# Fitting a helical minibinder to the cysteine loop of an iron-sulfur protein

A cysteine in a glycine-rich loop is the most distinctive residue of this site, on a (2Fe-2S)-binding protein from a Planctomycetota bacterium. The binder is an 86-residue minibinder with three helices.

Target sequence: MPKVKTLVDGKTYDVAVGTKFLDLCQQQKAKHDFGCTVGSCGVCRLELVEGGANVDPITTDEKDTLALATDHTNARLGCQLVIRGDIAVRPVA

Starting binder: DPQYIRDLKRQERLDLNEFKNFVKEVKGSKRLFRLAKRRYRKMRRAFKDFFINQKKFGYSENRTKREFRFMRRFMKRFMRIIRRQQ

Predicted complex (target, then binder):
Amino acid sequence: MPKVKTLVDGKTYDVAVGTKFLDLCQQQKAKHDFGCTVGSCGVCRLELVEGGANVDPITTDEKDTLALATDHTNARLGCQLVIRGDIAVRPVA
Amino acid sequence: DPQYIRDLKRQERLDLNEFKNFVKEVKGSKRLFRLAKRRYRKMRRAFKDFFINQKKFGYSENRTKREFRFMRRFMKRFMRIIRRQQ
């Protein structure tokens, strides 16, 4: 089972392959901030410290939102993550 | 709705009206006008969903205000970037 680590508190969650990170946070209360949850505001921006290849690929719309939300070059939107393997995440400025 | 939510929703209406006027401001460029209209629609939906989600997640007043300020800055950054391209 994929393991998700939230580096803000060091907690680890076991999830099924294909679990949305948004659903993990809503259902198991994994610690992360969300705004619109539809990929349009950038509040949920994070970096994949580990396992960047273990999520579904970034879309053009997500890239566009991130370009406005942050200067980090490898950020993702937490509300758009679909988990395929082990990851470790933390928020970005 | 609590008072702080009513205040944020009032600010949302002002911000979206400002953005609507900004869309009119860039009407002279077909490319920039299309980009601005698309972002306006996305921001309108984002603010609507934001208020639903803050309630759903049970965010505190301080967290709600912090994330609303981020969304305002996000919107203003877009306008600034587009204005530089005029």

Every structure and every effect on binding here is a computer prediction, not a measurement. Each variant is made from, and compared with, the best design so far, called the parent. All replacements are in the binder.

## Helix 3 and its neighbours

Problem: What happens with Tyr59Phe, in the loop after helix 2, and Phe70Asn, in helix 3?

Solution: The variant is a far poorer predicted binder, and the model cannot place it reliably. In the parent, Tyr59 hydrogen-bonds to the backbone of target Phe34, while Phe70 lies against target Gly42, Val43, Arg45 and Ala69. Losing either the hydroxyl or the broad nonpolar ring could be responsible.

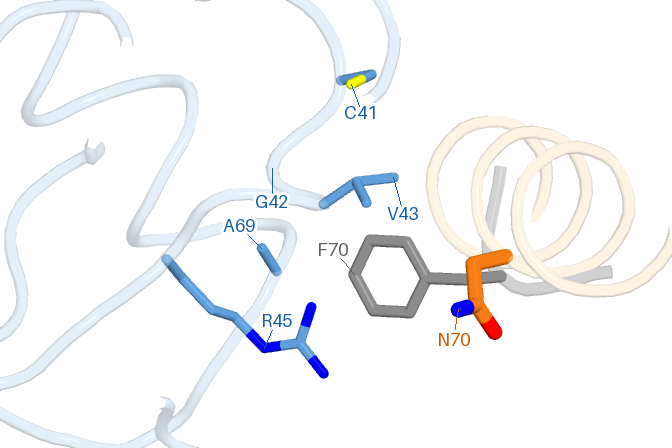
Phe70Asn near target Val43, Arg45 and Ala69, with the old side chain gray, the new one orange and target residues blue. Only one of the repeated predictions is pictured each time, with dashes for its possible hydrogen bonds; only those that persist from model to model count as bonds in the text.

Problem: How does Lys56Tyr, in helix 2, fare alongside Phe70Ile?

Solution: This pair is predicted to diminish binding sharply, leaving no dependable arrangement. Lys56 only grazes target Gln26 in the parent. Isoleucine keeps position 70 nonpolar but may lack the ring's reach, although the tyrosine could also be at fault. The parent stays.

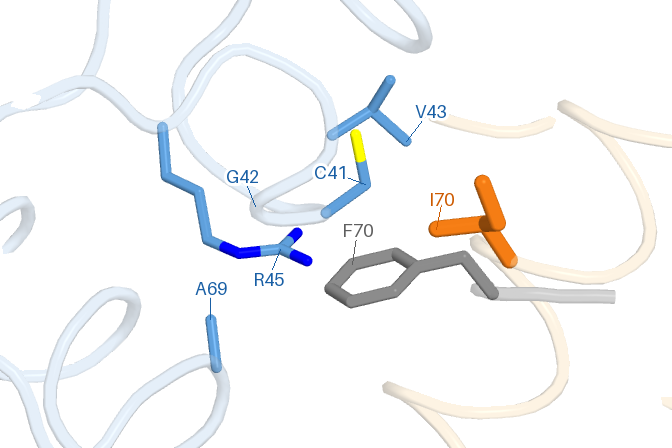
Phe70Ile beside target Gly42, Val43, Arg45 and Ala69.

Problem: What do Phe74His and Arg77Ser do, further along helix 3?

Solution: By the model, the variant is much less likely to bind, and its position is uncertain. The parent's Phe74 rests on target Ser40, Cys41, Thr65, Leu68 and Ala69, and Arg77 forms a salt bridge with target Asp71. Histidine brings polarity to a largely nonpolar patch, and serine cannot form that bridge. Either may matter.

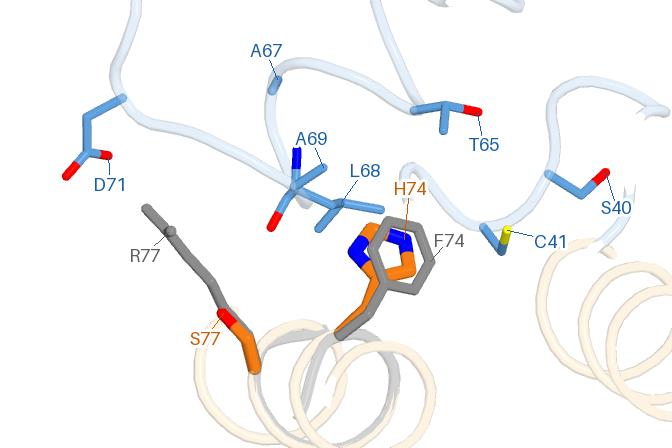
Phe74His and Arg77Ser, overlaid on the parent's pose, near target Cys41, Leu68 and Asp71.

Problem: What is the effect of Arg39Tyr alone, in helix 2?

Solution: It gives a poorer predicted binder with no trustworthy placement. Arg39 only brushes target Ser40, Asp64, Thr65 and Leu68, so lost contacts explain little. A stiff aromatic ring may fit this edge less easily than a flexible side chain.

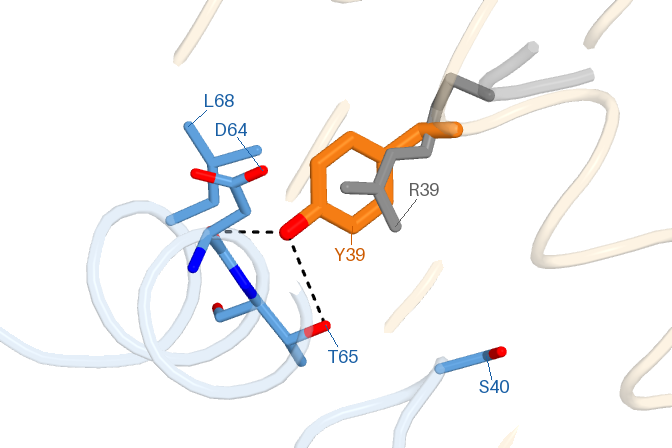
Arg39Tyr near target Ser40, Asp64, Thr65 and Leu68.

Problem: What if Met71Phe and Phe74Ala move a ring one turn along helix 3?

Solution: Predicted binding is greatly diminished, and the model settles on no clear complex. The parent's flexible Met71 fits against target Cys41 and Val43, where a ring might crowd the loop. Alanine also covers little of the patch under Phe74. The two effects cannot be separated.

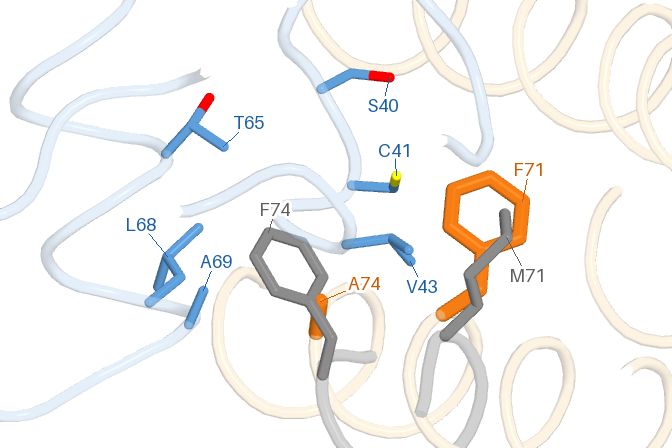
Met71Phe and Phe74Ala facing target Cys41, Val43, Leu68 and Ala69.

## Helix 2 and the loop that follows

Problem: How do Lys42Ile and Arg45Lys affect the design?

Solution: The variant is less likely to bind, by the model. Lys42 lightly touches target Ser40 and Asp61, whereas Ile42 presses against target Asp61 and Asp64, a poor chemical match for a hydrocarbon. Binder position 45 loses its contact with target Val38. The binder also moves: its Arg38 swaps target Asp61 for Asp64, and its Ala46 and Asp49 leave target Cys36. These losses may outweigh gains such as binder Arg39's hydrogen bond to target Thr65.

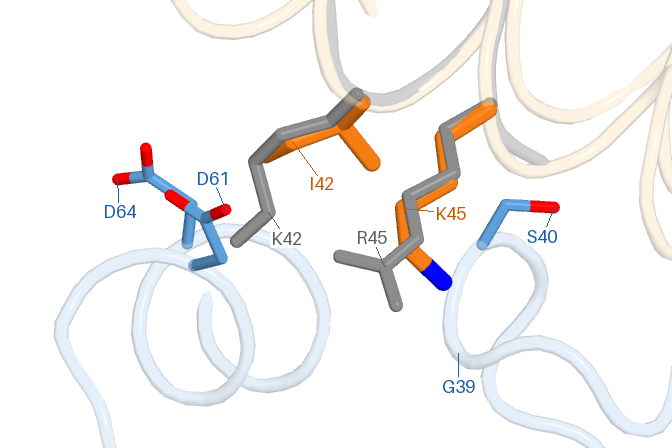
Lys42Ile and Arg45Lys near target Ser40, Asp61 and Asp64, with the parent overlaid on the new pose.

Problem: What comes of Gly58Lys, in the loop?

Solution: This is a much poorer predicted binder that the model cannot position with confidence. Gly58 has no lasting contact with the target, so contacts offer no explanation. Glycine permits unusual backbone angles, which this turn may need to present binder Phe57 and Tyr59.

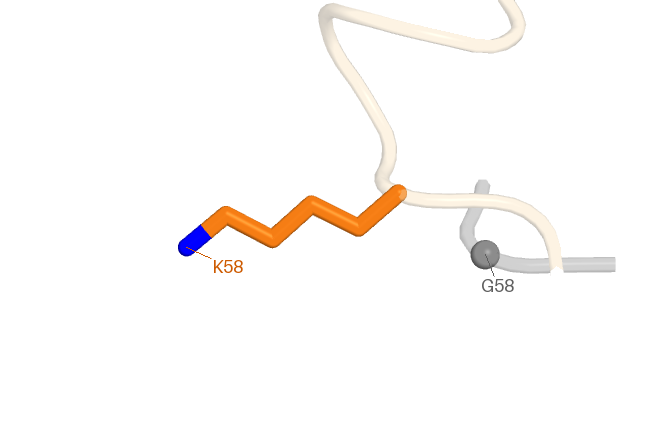
Gly58Lys, with no target residue close enough to be drawn.

## The face of helix 3

Problem: What results when Phe70Ile and Phe74His are combined?

Solution: Together they are predicted to diminish binding severely, with no reliable complex. The parent's two rings span the target from Cys41 and Val43 to Leu68 and Ala69, and smaller or more polar groups probably cover it less well. Both replacements have appeared only in pairs, so their individual costs are unknown.

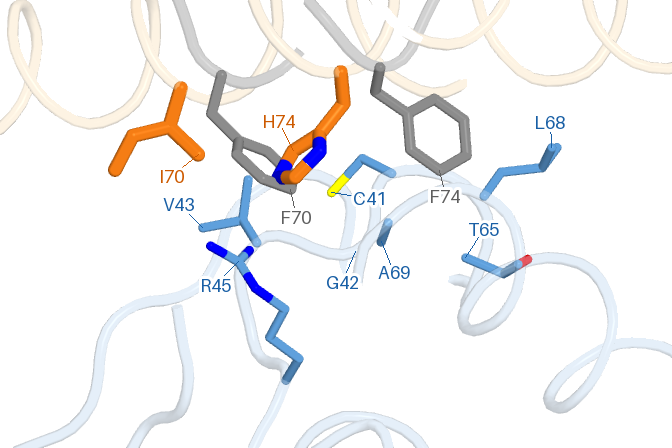
Phe70Ile and Phe74His near target Cys41, Val43, Leu68 and Ala69.

Problem: How does the binder respond to Arg63Leu and Arg77Tyr?

Solution: It becomes far less likely to bind, by the model, and its placement is unresolved. In the parent, Arg63 forms a salt bridge with target Asp33, and Arg77 with target Asp71. Neither new side chain is charged, so both acids may be left without a suitable partner here.

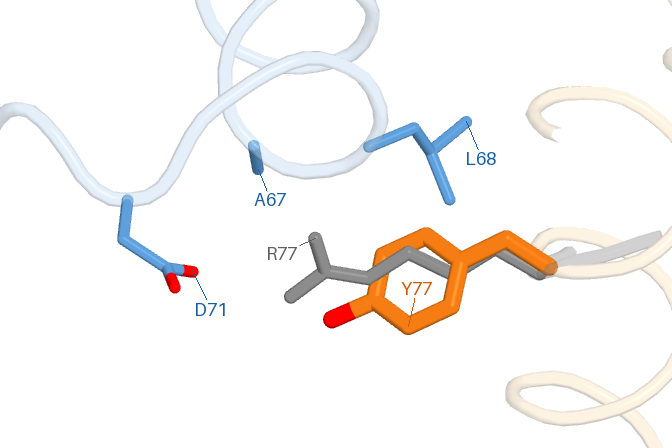
Arg77Tyr, overlaid on the parent's pose, near target Ala67, Leu68 and Asp71.

Problem: What do Phe74Pro and Arg77Lys do together?

Solution: They make a better predicted binder, which becomes the parent. Pro74 keeps contact with target Cys41, Leu68 and Ala69 but gives up Ser40 and Thr65. Lys77 retains the salt bridge to target Asp71, lies along target Leu68 and hydrogen-bonds to the backbone of target Ala67. Proline usually disturbs a helix, but here its compact ring may let helix 3 settle more snugly. Neither replacement can be credited alone.

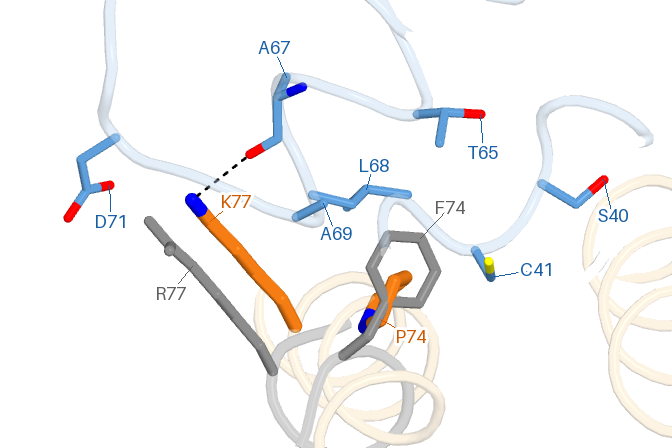
Phe74Pro and Arg77Lys against target Cys41, Ala67, Leu68 and Asp71.

## The target's loop from Asp33 to Val43

Problem: What follows from Arg45Leu, in helix 2, and Arg63Gln, in helix 3?

Solution: The pair is predicted to boost binding and is carried forward. Leu45 gives up the arginine's contact with target Val38, while Gln63 trades the salt bridge to target Asp33 for a hydrogen bond. Binder Asp49 takes over from Asn53 in hydrogen-bonding to target Thr37, and binder Lys77 loses its salt bridge. These exchanges do not clearly explain the gain, but they suggest that Asp33 accepts a neutral polar partner.

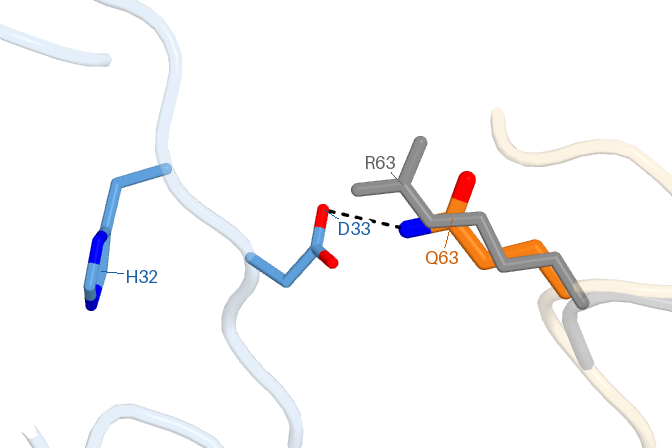
Arg63Gln beside target His32 and Asp33.

Problem: How do Phe50Gly, in helix 2, and Met71Gln, in helix 3, compare with this parent?

Solution: The variant is a far poorer predicted binder. Phe50 covers target Gly35, which Gly50 scarcely reaches. Gln71 still meets target Cys41, though with a more polar group, and binder Asp49 loses its hydrogen bonds to target Thr37. Removing the ring probably leaves a gap, and glycine may also loosen the helix, but the glutamine could contribute too.

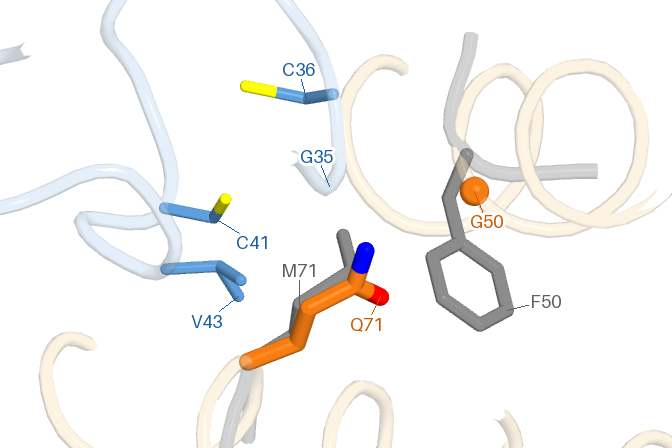
Phe50Gly and Met71Gln around target Gly35, Cys36 and Cys41.

Problem: What does Glu67Asn do by itself in helix 3?

Solution: By the model, this variant is more likely to bind, and it becomes the parent. Glu67 touches target Val43 but holds a negative charge near target Asp33. Neutral Asn67 rests against both, so relief of repulsion is the likely reason. Binder Gln54 also gains a hydrogen bond to the backbone of target Phe34, and binder Ala46 reaches target Ser40, although binder Asp49 lets go of target Cys36 and Thr37.

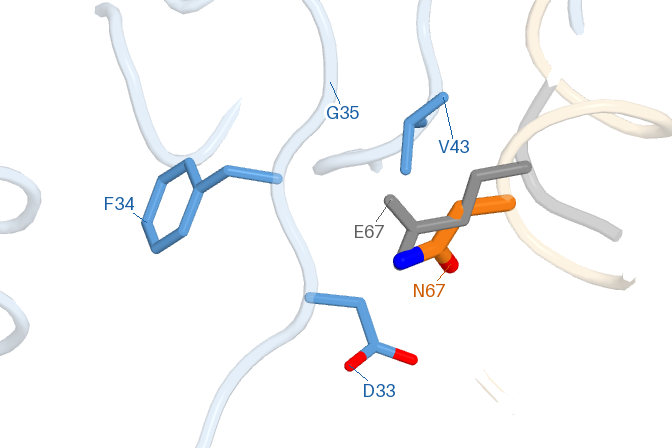
Glu67Asn near target Asp33, Phe34 and Val43.

Problem: What if Gln63Arg and Pro74Phe restore two starting residues?

Solution: The reversal is predicted to diminish binding. Arg63 recovers the salt bridge to target Asp33, which the parent's Gln63 now only skims, and Phe74 regains target Ser40 and Thr65. Meanwhile, binder Asn67 loses its close fit with target Asp33, and binder Arg39 leaves target Leu68. The bulkier residues may disturb their neighbours' fit despite making contacts of their own.

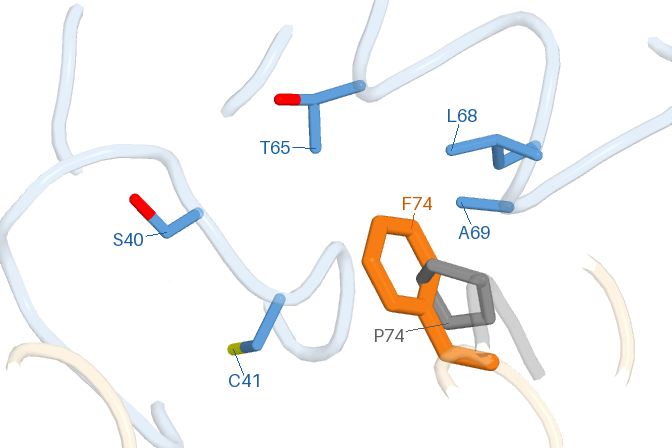
Pro74Phe against target Ser40, Cys41, Thr65 and Leu68.

## The rim of the interface

Problem: What happens with Phe70Pro and Ile81Leu in helix 3?

Solution: A poorer predicted binder results. Phe70 leans on target Arg45, whereas Pro70 only brushes that residue and target Cys41 and Val43. Position 81 grazes target Leu68 either way, and binder Arg66 loses its salt bridge to target Asp33. The proline is the likelier cause, through lost packing or added helix strain.

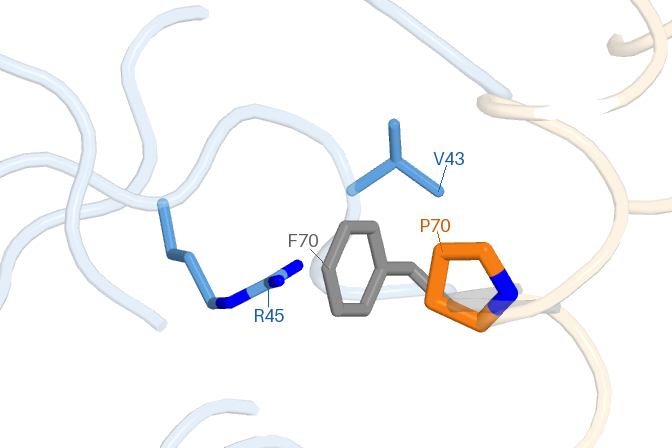
Phe70Pro near target Val43 and Arg45.

Problem: How do Phe57Leu, in helix 2, and Arg73Tyr, in helix 3, fare?

Solution: The model rates this variant less likely to bind. Leu57 keeps target Gln26 and Phe34 but loses the ring's contact with target Cys25. Tyr73 removes a positive charge near target Arg45, but also gives up the arginine's hydrogen bond and close fit to target Ala69. The lost contacts may cost more than the eased repulsion returns.

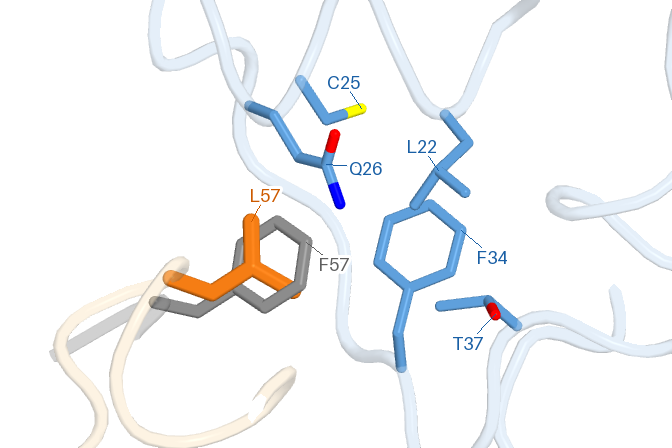
Phe57Leu facing target Cys25, Gln26 and Phe34.

Problem: What is the result of Arg39Lys, in helix 2, with Tyr59Trp, in the loop?

Solution: Predicted binding is strongly diminished. Lys39 hardly touches target Leu68, where Arg39 rests. Trp59 lies on target Phe34 and Gly35 but lacks the tyrosine's hydrogen bonds to the backbone of target His32 and Phe34. Tyr59Phe also removes the hydroxyl and also appears in a much poorer predicted binder, which points to that group, though neither is tested alone.

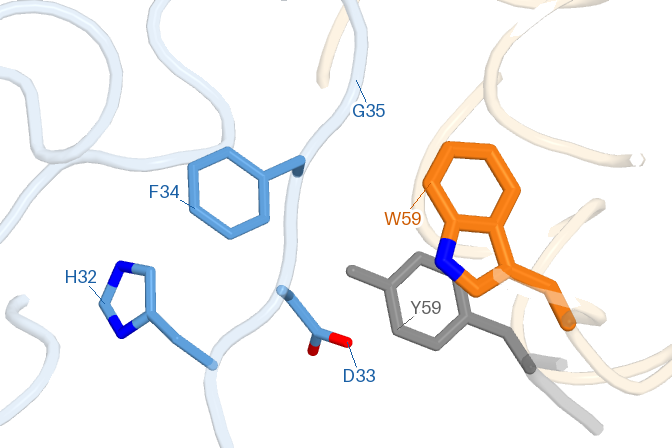
Tyr59Trp beside target His32, Asp33, Phe34 and Gly35.

Problem: What do Leu14Lys, in helix 1, and Ile81Lys, in helix 3, do?

Solution: The variant is about as likely to bind as the parent, by the model, and the parent stays. Position 14 makes no lasting target contact before or after, and position 81 still just grazes target Leu68. Both seem peripheral enough to tolerate a charge.

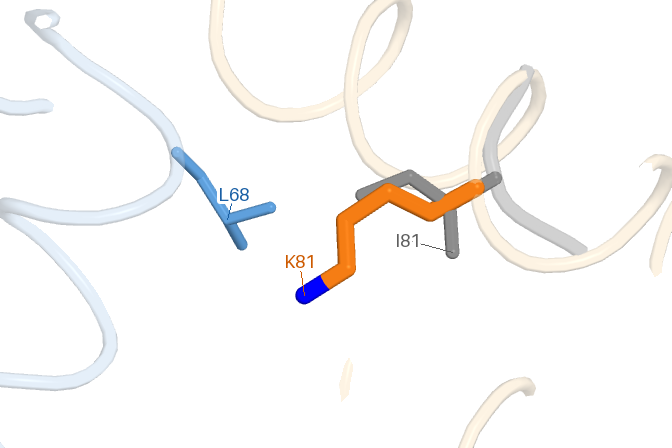
Ile81Lys near target Leu68.

Problem: How does the design fare with Arg39Gln and Gln54Tyr in helix 2?

Solution: These replacements are predicted to boost binding, and both are kept. Gln39 loosens the contact with target Leu68, and Tyr54 gives up the hydrogen bond to target Phe34 without finding a steady partner. Binder Asp49 regains target Cys36 and its hydrogen bonds to target Thr37. Those bonds also return in several poorer predicted binders, however, so the contacts leave this gain unexplained.

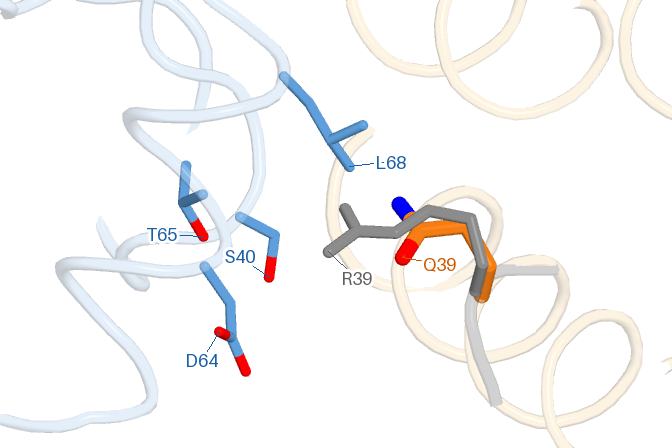
Arg39Gln near target Ser40, Asp64, Thr65 and Leu68.

## The whole interface

The best design carries Arg39Gln, Arg45Leu, Gln54Tyr, Arg63Gln, Glu67Asn, Phe74Pro and Arg77Lys. It is a far better predicted binder than the start, and the model is confident of its interface.

Final binder: DPQYIRDLKRQERLDLNEFKNFVKEVKGSKRLFRLAKRQYRKMRLAFKDFFINYKKFGYSENQTKRNFRFMRRPMKKFMRIIRRQQ

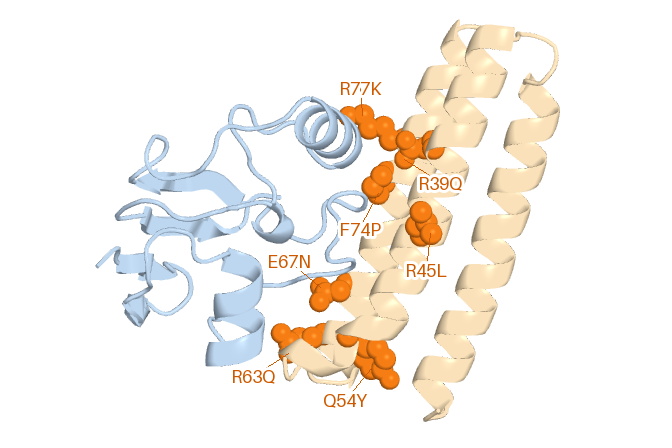
The final complex, with the target pale blue, the binder pale orange and side chains that differ from the start as orange spheres.

## What this target wants from a binder

Along the target's loop, the predictions favor polar groups that meet its backbone. Binder Tyr59 bonds to target His32 and Phe34, binder Asp49 to target Thr37, and binder Asn67 to target Asp33 and Phe34. Beside Asp33, a neutral amide at binder position 67 is preferred to an acid, the clearest gain from a single replacement.

Nonpolar side chains surround these bonds: binder Phe50 over target Gly35, binder Met71 against target Gly35 and Cys41, and binder Phe57 on target Leu22, Cys25 and Phe34. At target Leu68, the favored combination is a compact Pro74 with Lys77 and Phe78. Positive charges at binder positions 38 and 77 pair with target Asp61 and Asp71.

The predictions argue against tyrosine at binder position 39 and lysine in place of Gly58. With less certainty, because these changes come in pairs, they also argue against removing the hydroxyl of binder Tyr59 or shrinking binder Phe50, Phe57 or Phe70, even though Phe70 is not among the final design's main contacts.